# Tuning a minibinder against a Saprospirales protein

The surface this binder covers is a patch of strands and loops on a type 1 periplasmic binding fold superfamily protein from Saprospirales, where hydrophobic side chains lie among polar and acidic ones.

Target sequence: MQSLNVNLLRFFFLFLTAGALLWTGCEKDDDEGPDNEEELITTVRLTFTDGAGNSSVFNFSDTDGIGGNPPVAEDIILAPNTAYVLSMEFLDESNPNDVADITEEIKAEATEHLVCFDFAPPISAITRIDQDGDGKPLGLESDCTTGDAGSGALTVSLKHQPDKANANPCSTGETDVEATFEVIVQ

Starting binder, a helical design of 88 residues: NDLREQWGEEGFAKLREAEQRYLDARNRFMRLVREAEATGDDSEEVKDAIEEAFAEKDDALRQFVEENPEEFAENLADGMTLEEDLNQ

Co-folded model of the target and the binder:
């Protein structure tokens, strides 16, 4: 009788702890959904820095529902056969008096994020050169090269919760923002 | 002791050294650019330093790729041409 009572007490304790974990897990998943207002991304800023230290900055801005303006992407204008360091910034400019730098949040949660690039000539290559805490690519900084003069497109997307072990990580996860630019190499 | 321990340790040390040399060179390049912009210094000495740092970064990247082609392929951006996208 006494050994049975002790076993019953241990079962109740284990059951209570298991129940608490289940409740906590469900609430956290719901609260950490895509609704974080500090993760609103209105602006994708690309900075191309050449070997002479010249930086060219190009913005995509999508403030739909604020001020009524359509998305705007600046044309990317680059030199032919040139190597650049490409730096990414993600911003919330919905309040111009209080711009939030979402890039810092991406860095803090780097294992949960991946920057993806879909490009054609005259961009000849983009290679990510930064890593998350697990040693996987992130894409906030990349090497970028151009070929011969011409025009094409560059699409930049930020993935949330990608499977970075997948052969095609950029086909996984959810897209937080997507920005398409025309690229002119001249 | 197997081949992985002896070979792996030397291989990992070379990989880390090449990667760290590249990261240090890139960080030096970007720091020089940011400092020149912040001070408005466009002297020939600063321009020459920036160009040298960029060339050092490029050289370090080439060495990293040549020594570690599989690790470089894993870090390659998913920046594919349209034809490559269709094949995925």
């Amino acid at each position: 009788m006494q050994s049975l009572n002790v076993n019953l007490l241990r079962f109740f304790f284990l059951f209570l702890t298991a129940g608490a974990l289940l409740w906590t897990g469900c609430e956290k998943d719901d609260d950490e959904g895509p609704d974080n207002e500090e993760e609103l991304i209105t602006t994708v800023r690309l900075t191309f820095t050449d070997g002479a230290g010249n930086s060219s900055v190009f913005n995509f801005s999508d403030t739909d529902g604020i001020g009524g303006n359509p998305p705007v992407a600046e044309d990317i204008i680059l030199a032919p056969n040139t190597a650049y360091v490409l730096s990414m910034e993600f911003l919330d400019e919905s309040n111009p008096n209080d711009v939030a730098d979402i890039t810092e949040e991406i860095k803090a949660e780097a294992t949960e994020h991946l920057v993806c690039f879909d490009f054609a000539p005259p961009i000849s290559a983009i290679t990510r050169i930064d890593q998350d805490g697990d040693g996987k690519p992130l894409g906030l900084e990349s090497d970028c090269t151009t070929g011969d003069a011409g025009s094409g497109a560059l699409t930049v997307s930020l993935k949330h919760q990608p499977d970075k072990a997948n052969a095609n990580p950029c086909s996984t996860g959810e897209t937080d923002v997507e920005a398409t630019f025309e690229v002119i190499v001249q | 002791n197997d081949l992985r321990e002896q070979w792996g340790e030397e291989g990992f040390a070379k990989l880390r050294e090449a990667e760290q040399r590249y990261l240090d060179a890139r960080n030096r390049f970007m720091r020089l650019v940011r400092e020149a912009e912040a001070t408005g210094d466009d002297s020939e000495e600063v321009k020459d330093a920036i160009e040298e740092a960029f060339a050092e970064k490029d050289d370090a990247l080439r060495q990293f790729v040549e020594e570690n082609p599989e690790e470089f392929a894993e870090n390659l951006a998913d920046g594919m041409t349209l034809e490559e996208d269709l094949n995925q």

All structures and binding outcomes here are computed rather than measured. Each variant is built on and compared with the incumbent, the best design so far. Residues belong to the binder unless marked as the target's.

## p.Glu19Leu and p.Asp78Tyr

Problem: Can these changes be regarded as beneficial for engaging the target?

Solution: No, they are predicted to be detrimental and are set aside. Glu19 in helix 3 only grazes target Gln131, as loop residue Asp78 does target Arg128. Such faint contacts do not explain why the variant lacks a reliable binding pose.

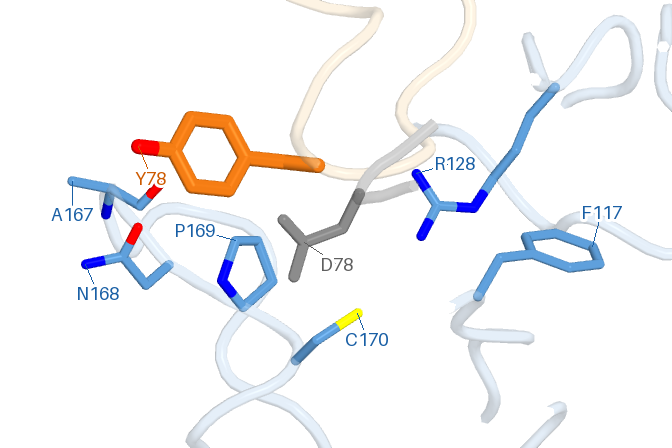
The p.Asp78Tyr change overlaid on the earlier pose, with the old side chain gray, the new one orange and target residues, including Arg128 and Asn168, blue. The close-ups each come from a single predicted structure, whose polar contacts are dashed; some don't hold up in repeat predictions, and the text doesn't count them.

## p.Arg26Trp and p.Phe54Tyr

Problem: Imagine a binder differing from the incumbent only by this pair. How would its affinity compare?

Solution: Predicted affinity is lower, so the incumbent stays. Arg26 in helix 3 lies against target Ile129 and forms a salt bridge with target Glu141, while Phe54 in helix 4 covers target Asp50, Gly51 and Ala83. The variant cannot be placed with confidence, perhaps because of the lost charge or added bulk.

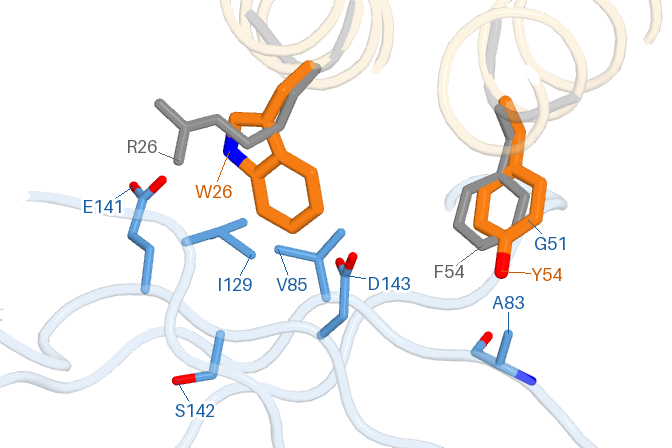
The p.Arg26Trp and p.Phe54Tyr changes overlaid on the earlier pose, near target Gly51, Ala83, Ile129 and Glu141.

## p.Arg26His and p.Gly79Asn

Problem: How does this variant fare against the target?

Solution: It fares far better in the prediction and becomes the incumbent. His26 still meets target Ile129, adds target Val85 and trades the salt bridge for a hydrogen bond to target Glu141. Loop position 79 stays peripheral. The binder shifts, pairing the backbones of Asn75 and target Arg128 and bringing Ala77 against target Phe117. Compact histidine may allow a closer fit, though neither change is tested alone.

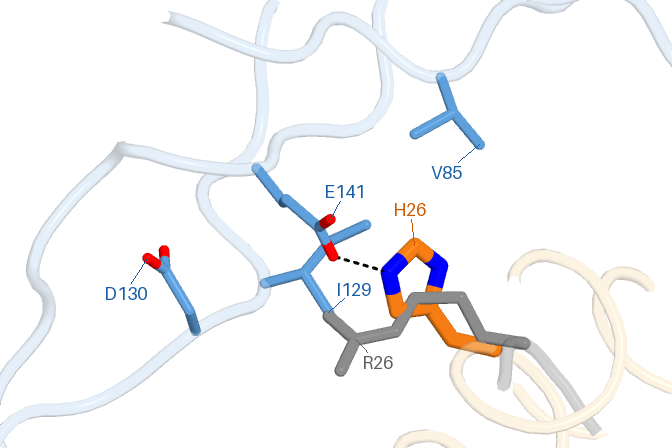
The p.Arg26His change beside target Val85, Ile129 and Glu141.

## p.Arg16Pro and p.Asp78Tyr

Problem: Should this pair go into affinity maturation?

Solution: Yes, it is predicted to boost binding and is carried forward. Neither loop position holds the target firmly, before or after. The pose moves, however: Leu3 and Trp7 reach target Gln131 and Gly135, while Leu23 and Leu76 leave target Ile129 and Thr127. Proline may stiffen its loop. Tyr78 also appears in an earlier, weaker variant, so its own effect is unclear.

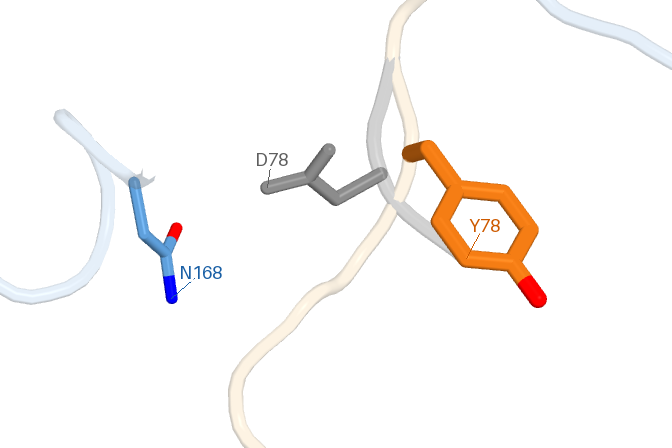
The p.Asp78Tyr change near target Asn168.

## p.Phe29Ala and p.Arg34Glu

Problem: Do these two changes in helix 3 benefit engagement?

Solution: No, they are predicted to be severely detrimental and are dropped. Phe29 covers target Thr49, Gly51 and Val85, and Arg34 forms a salt bridge with target Glu141. No dependable pose remains, plausibly because alanine leaves a gap and glutamate turns attraction into repulsion.

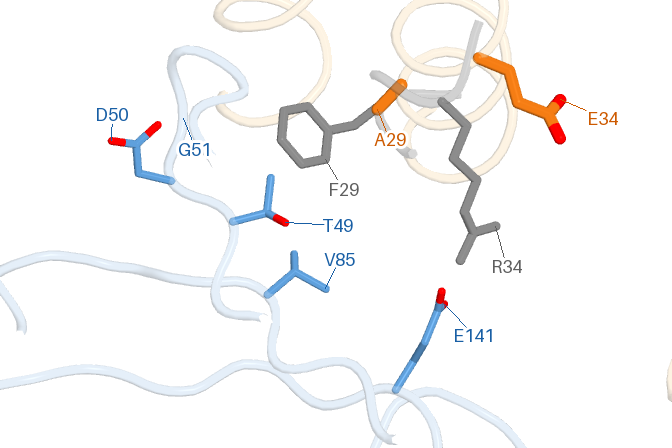
The p.Phe29Ala and p.Arg34Glu changes overlaid on the earlier pose, near target Thr49, Val85 and Glu141.

## p.Asn75Asp and p.Asn79Lys

Problem: Suppose only these two asparagines change. What happens to affinity?

Solution: Modelled affinity falls, and the incumbent stands. Position 75 in helix 5 exchanges its backbone hydrogen bond with target Arg128 for contact with target Thr127, and position 79 loses target Asp118. As the binder shifts, Ala77 also loses its backbone bond to target Ile126. Side-chain changes can apparently unsettle backbone pairing.

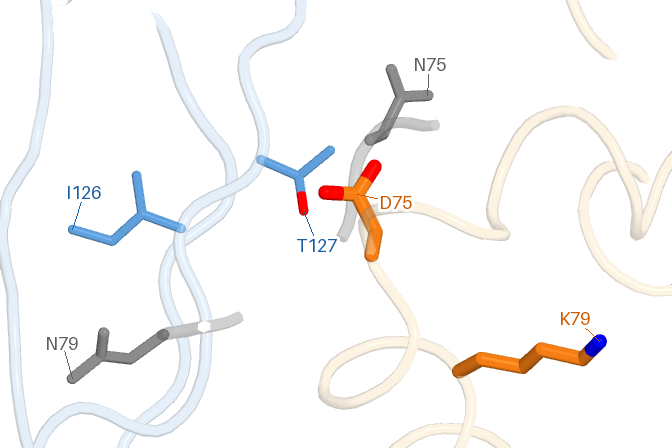
The p.Asn75Asp and p.Asn79Lys changes with target Ile126 and Thr127, the old binder overlaid on the new pose.

## p.Leu3Arg and p.Val33Ala

Problem: How does this variant compare with the incumbent?

Solution: It is predicted to fare about equally and is not kept. In helix 1, Arg3 retains leucine's contact with target Gln131 and adds hydrogen bonds to it and to the target Ile129 backbone. In helix 3, Ala33 scarcely reaches target Thr49 and Gly53, where valine rests. Gain and loss may cancel.

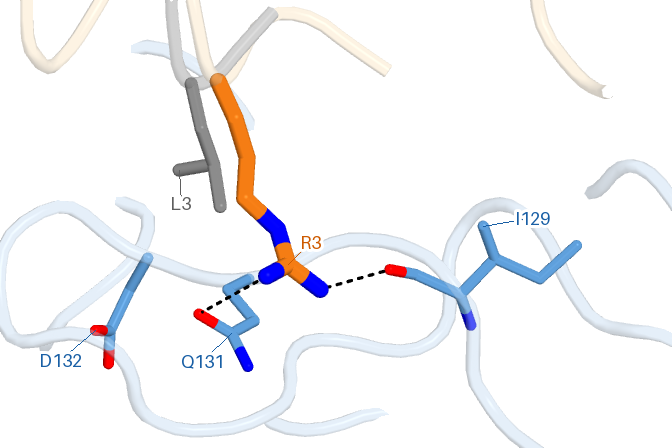
The p.Leu3Arg change beside target Ile129, Gln131 and Asp132.

## p.Glu37Asp and p.Met80Arg

Problem: Do these changes belong in a maturation round?

Solution: No, they are expected to undermine binding. Shortening Glu37 in helix 3 costs a hydrogen bond to target Ser55, while loop residue Arg80, like methionine, only skims the target. The pose shifts, and although Tyr78 gains contacts, Asn75 and Ala77 lose their backbone bonds, which may matter more.

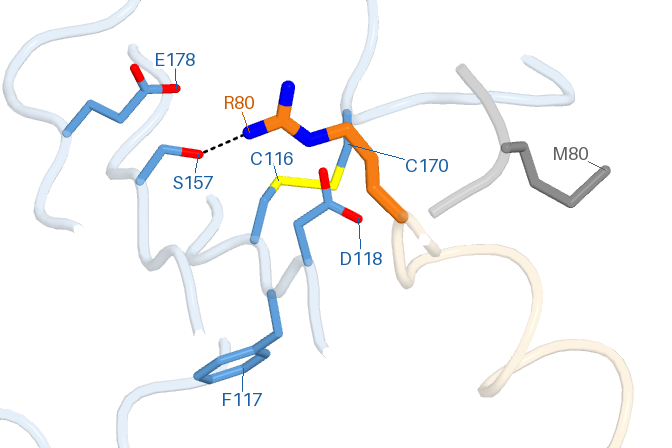
The p.Met80Arg change near target Phe117, Asp118 and Cys170, the old binder overlaid on the new pose.

## p.Glu74Lys and p.Asp85Tyr

Problem: Can this pair be considered helpful for engaging the target?

Solution: Yes, it is predicted to be beneficial and joins the incumbent. Position 74 in helix 5 merely brushes target Pro137 either way. In helix 6, Tyr85 settles against target Ala125, whereas aspartate has no lasting contact. In the shifted pose, Met80 meets target Phe119 and Ala125, and Tyr78 meets target Cys170. Broader hydrophobic contact may help, as may less negative charge facing an acidic target.

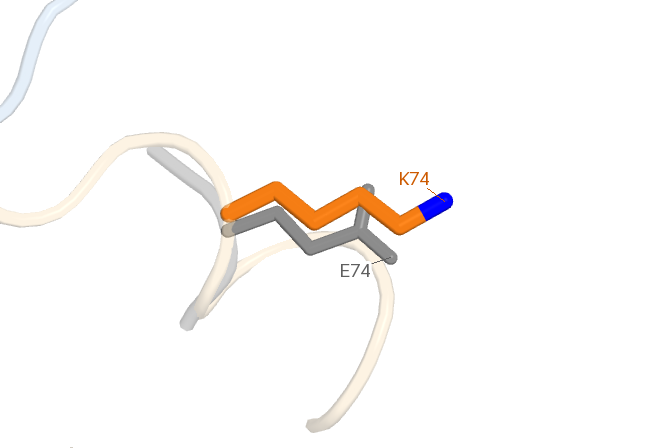
The p.Glu74Lys change, with no target residue close enough to draw.

## p.Leu3His and p.Glu37Thr

Problem: Picture the incumbent with just these changes. How would affinity compare?

Solution: Computed affinity is roughly unchanged, so neither is adopted. His3 keeps target Gln131 and adds packing and a hydrogen bond at target Ile129, while Thr37 loses target Ser55. Elsewhere, Gln6 gains hydrogen bonds as Glu19 loses one, suggesting an even trade.

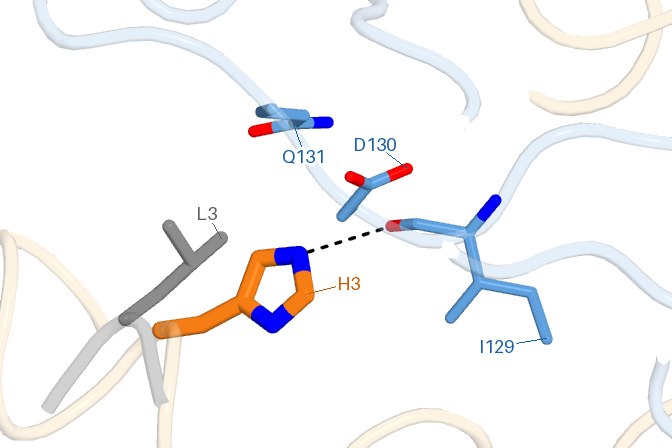
The p.Leu3His change beside target Ile129, Asp130 and Gln131.

## p.Ala77Tyr and p.Met80Tyr

Problem: How does the binder fare with these two loop tyrosines?

Solution: It fares worse in the prediction, and both are discarded. Tyr77 keeps the backbone bond to target Ile126 but trades target Phe119 for target Phe117, Arg128 and Cys170. Position 80 leaves target Phe119 and Ala125 for target Ser124. The new contacts may not repay the lost hydrophobic fit.

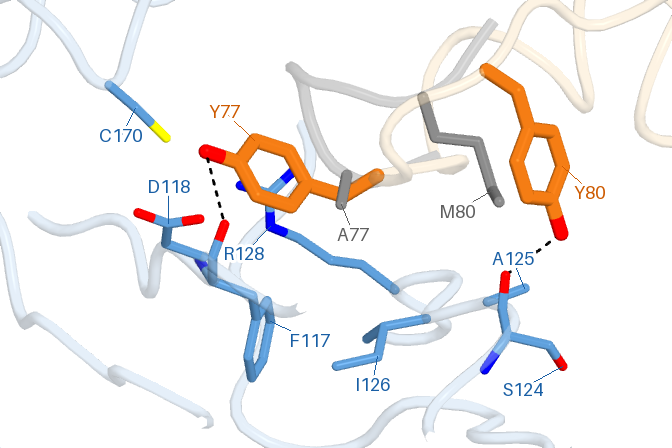
The p.Ala77Tyr and p.Met80Tyr changes among target Phe117, Ser124, Ile126 and Arg128.

## p.Phe29Tyr and p.Glu51Phe

Problem: Should maturation include this pair?

Solution: It is optional, since predicted binding seems unaffected, and the incumbent stays. Tyr29 keeps target Val85 and swaps packing against target Thr49 and Gly51 for a hydrogen bond to the target Asp50 backbone. In helix 4, Phe51 loses glutamate's contact with target Ala52. Retaining a ring at position 29 may be enough.

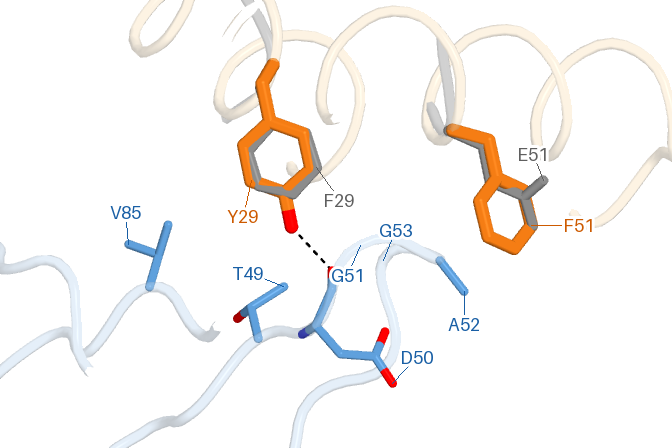
The p.Phe29Tyr and p.Glu51Phe changes near target Asp50, Gly51, Ala52 and Val85.

## p.Phe54Met and p.Leu76Ile

Problem: Are these changes beneficial for engagement?

Solution: No, they are predicted to be inconsequential and are left out. Met54 keeps target Gly51 but loses target Ala83, loop position 76 stays marginal, and Tyr78 moves from target Cys170 to target Asp118. Both replacements remain hydrophobic, which may explain the tolerance.

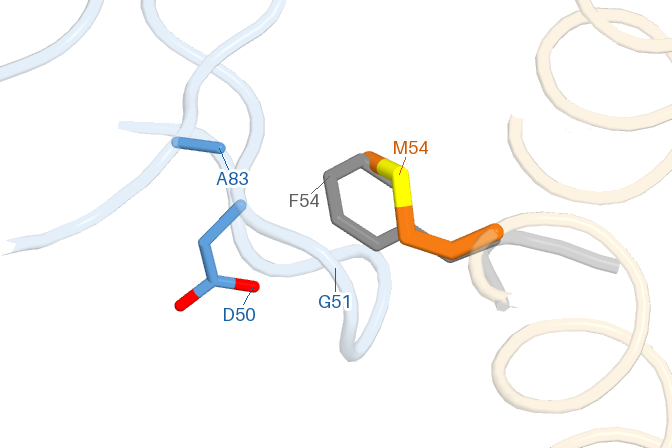
The p.Phe54Met change beside target Asp50, Gly51 and Ala83.

## p.Arg34Met and p.Lys57Glu

Problem: If only these residues differ from the incumbent, where does affinity land?

Solution: It is predicted to be far lower, and the variant is rejected. Arg34 and helix 4's Lys57 form salt bridges with target Glu141 and Asp143, respectively. Methionine cannot pair with a charge and glutamate should repel aspartate, which probably explains why no credible pose emerges.

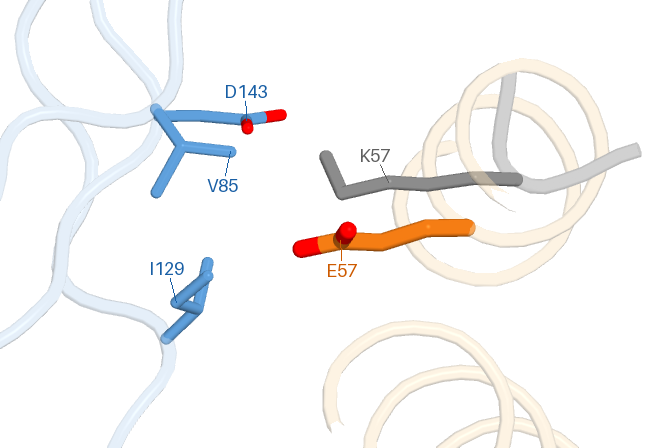
The p.Lys57Glu change with target Val85, Ile129 and Asp143.

## p.Asn1His and p.His26Trp

Problem: How does this pair fare relative to the incumbent?

Solution: It is predicted to fare worse and is not retained. Position 1, at the chain's tip, touches the target only lightly either way. Trp26 preserves histidine's packing partners but hydrogen-bonds to target Asp143 instead of target Glu141. Both Trp26 variants rank lower, hinting that the ring is too large, though each carries another change.

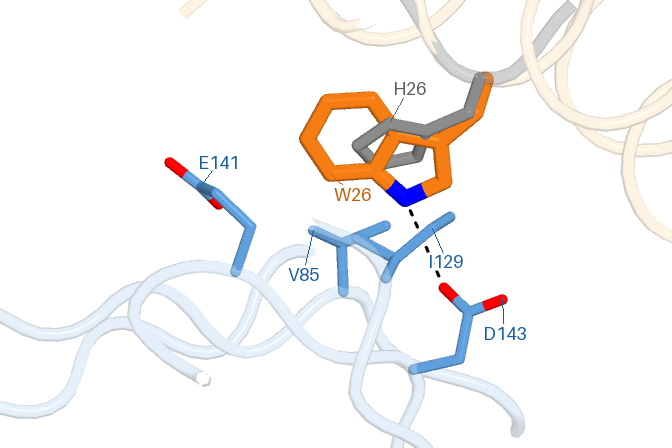
The p.His26Trp change among target Val85, Ile129, Glu141 and Asp143.

## What this target wants

The best design combines p.Arg16Pro, p.Arg26His, p.Glu74Lys, p.Asp78Tyr, p.Gly79Asn and p.Asp85Tyr. It is predicted to bind far better than the start, with a confidently modelled interface.

Final sequence: NDLREQWGEEGFAKLPEAEQRYLDAHNRFMRLVREAEATGDDSEEVKDAIEEAFAEKDDALRQFVEENPEEFAKNLAYNMTLEEYLNQ

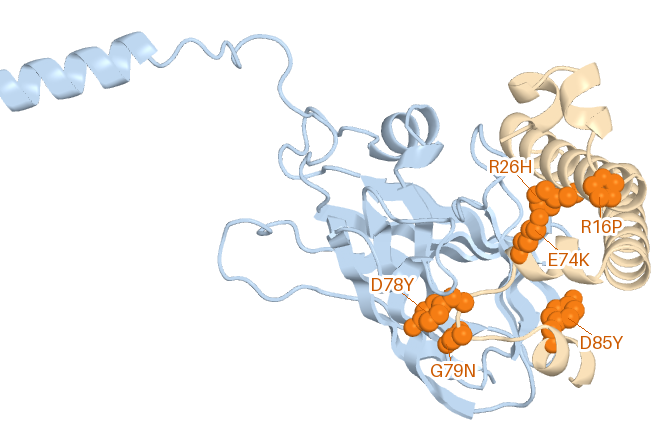
The final complex, with the target pale blue, the binder pale orange and side chains that differ from the start as orange spheres.

The predictions favor a compact histidine at position 26, an aromatic ring at 29 and hydrophobic side chains at 30 and 54, covering target Val85, Ile129 and Gly51. They favor positive charges at 34 and 57, opposite target Glu141 and Asp143. Alongside these, they favor Asn75 and a small Ala77 pairing with the target's backbone, with Met80 and Tyr85 over target Ala125.

Positions 3, 51 and 76 appear more forgiving. The predictions argue against removing the salt bridges at 34 and 57, shrinking 29, placing bulkier rings at 26, 77 and 80, or disturbing the backbone pairing. Because every variant changes two residues, each single-position preference remains an inference.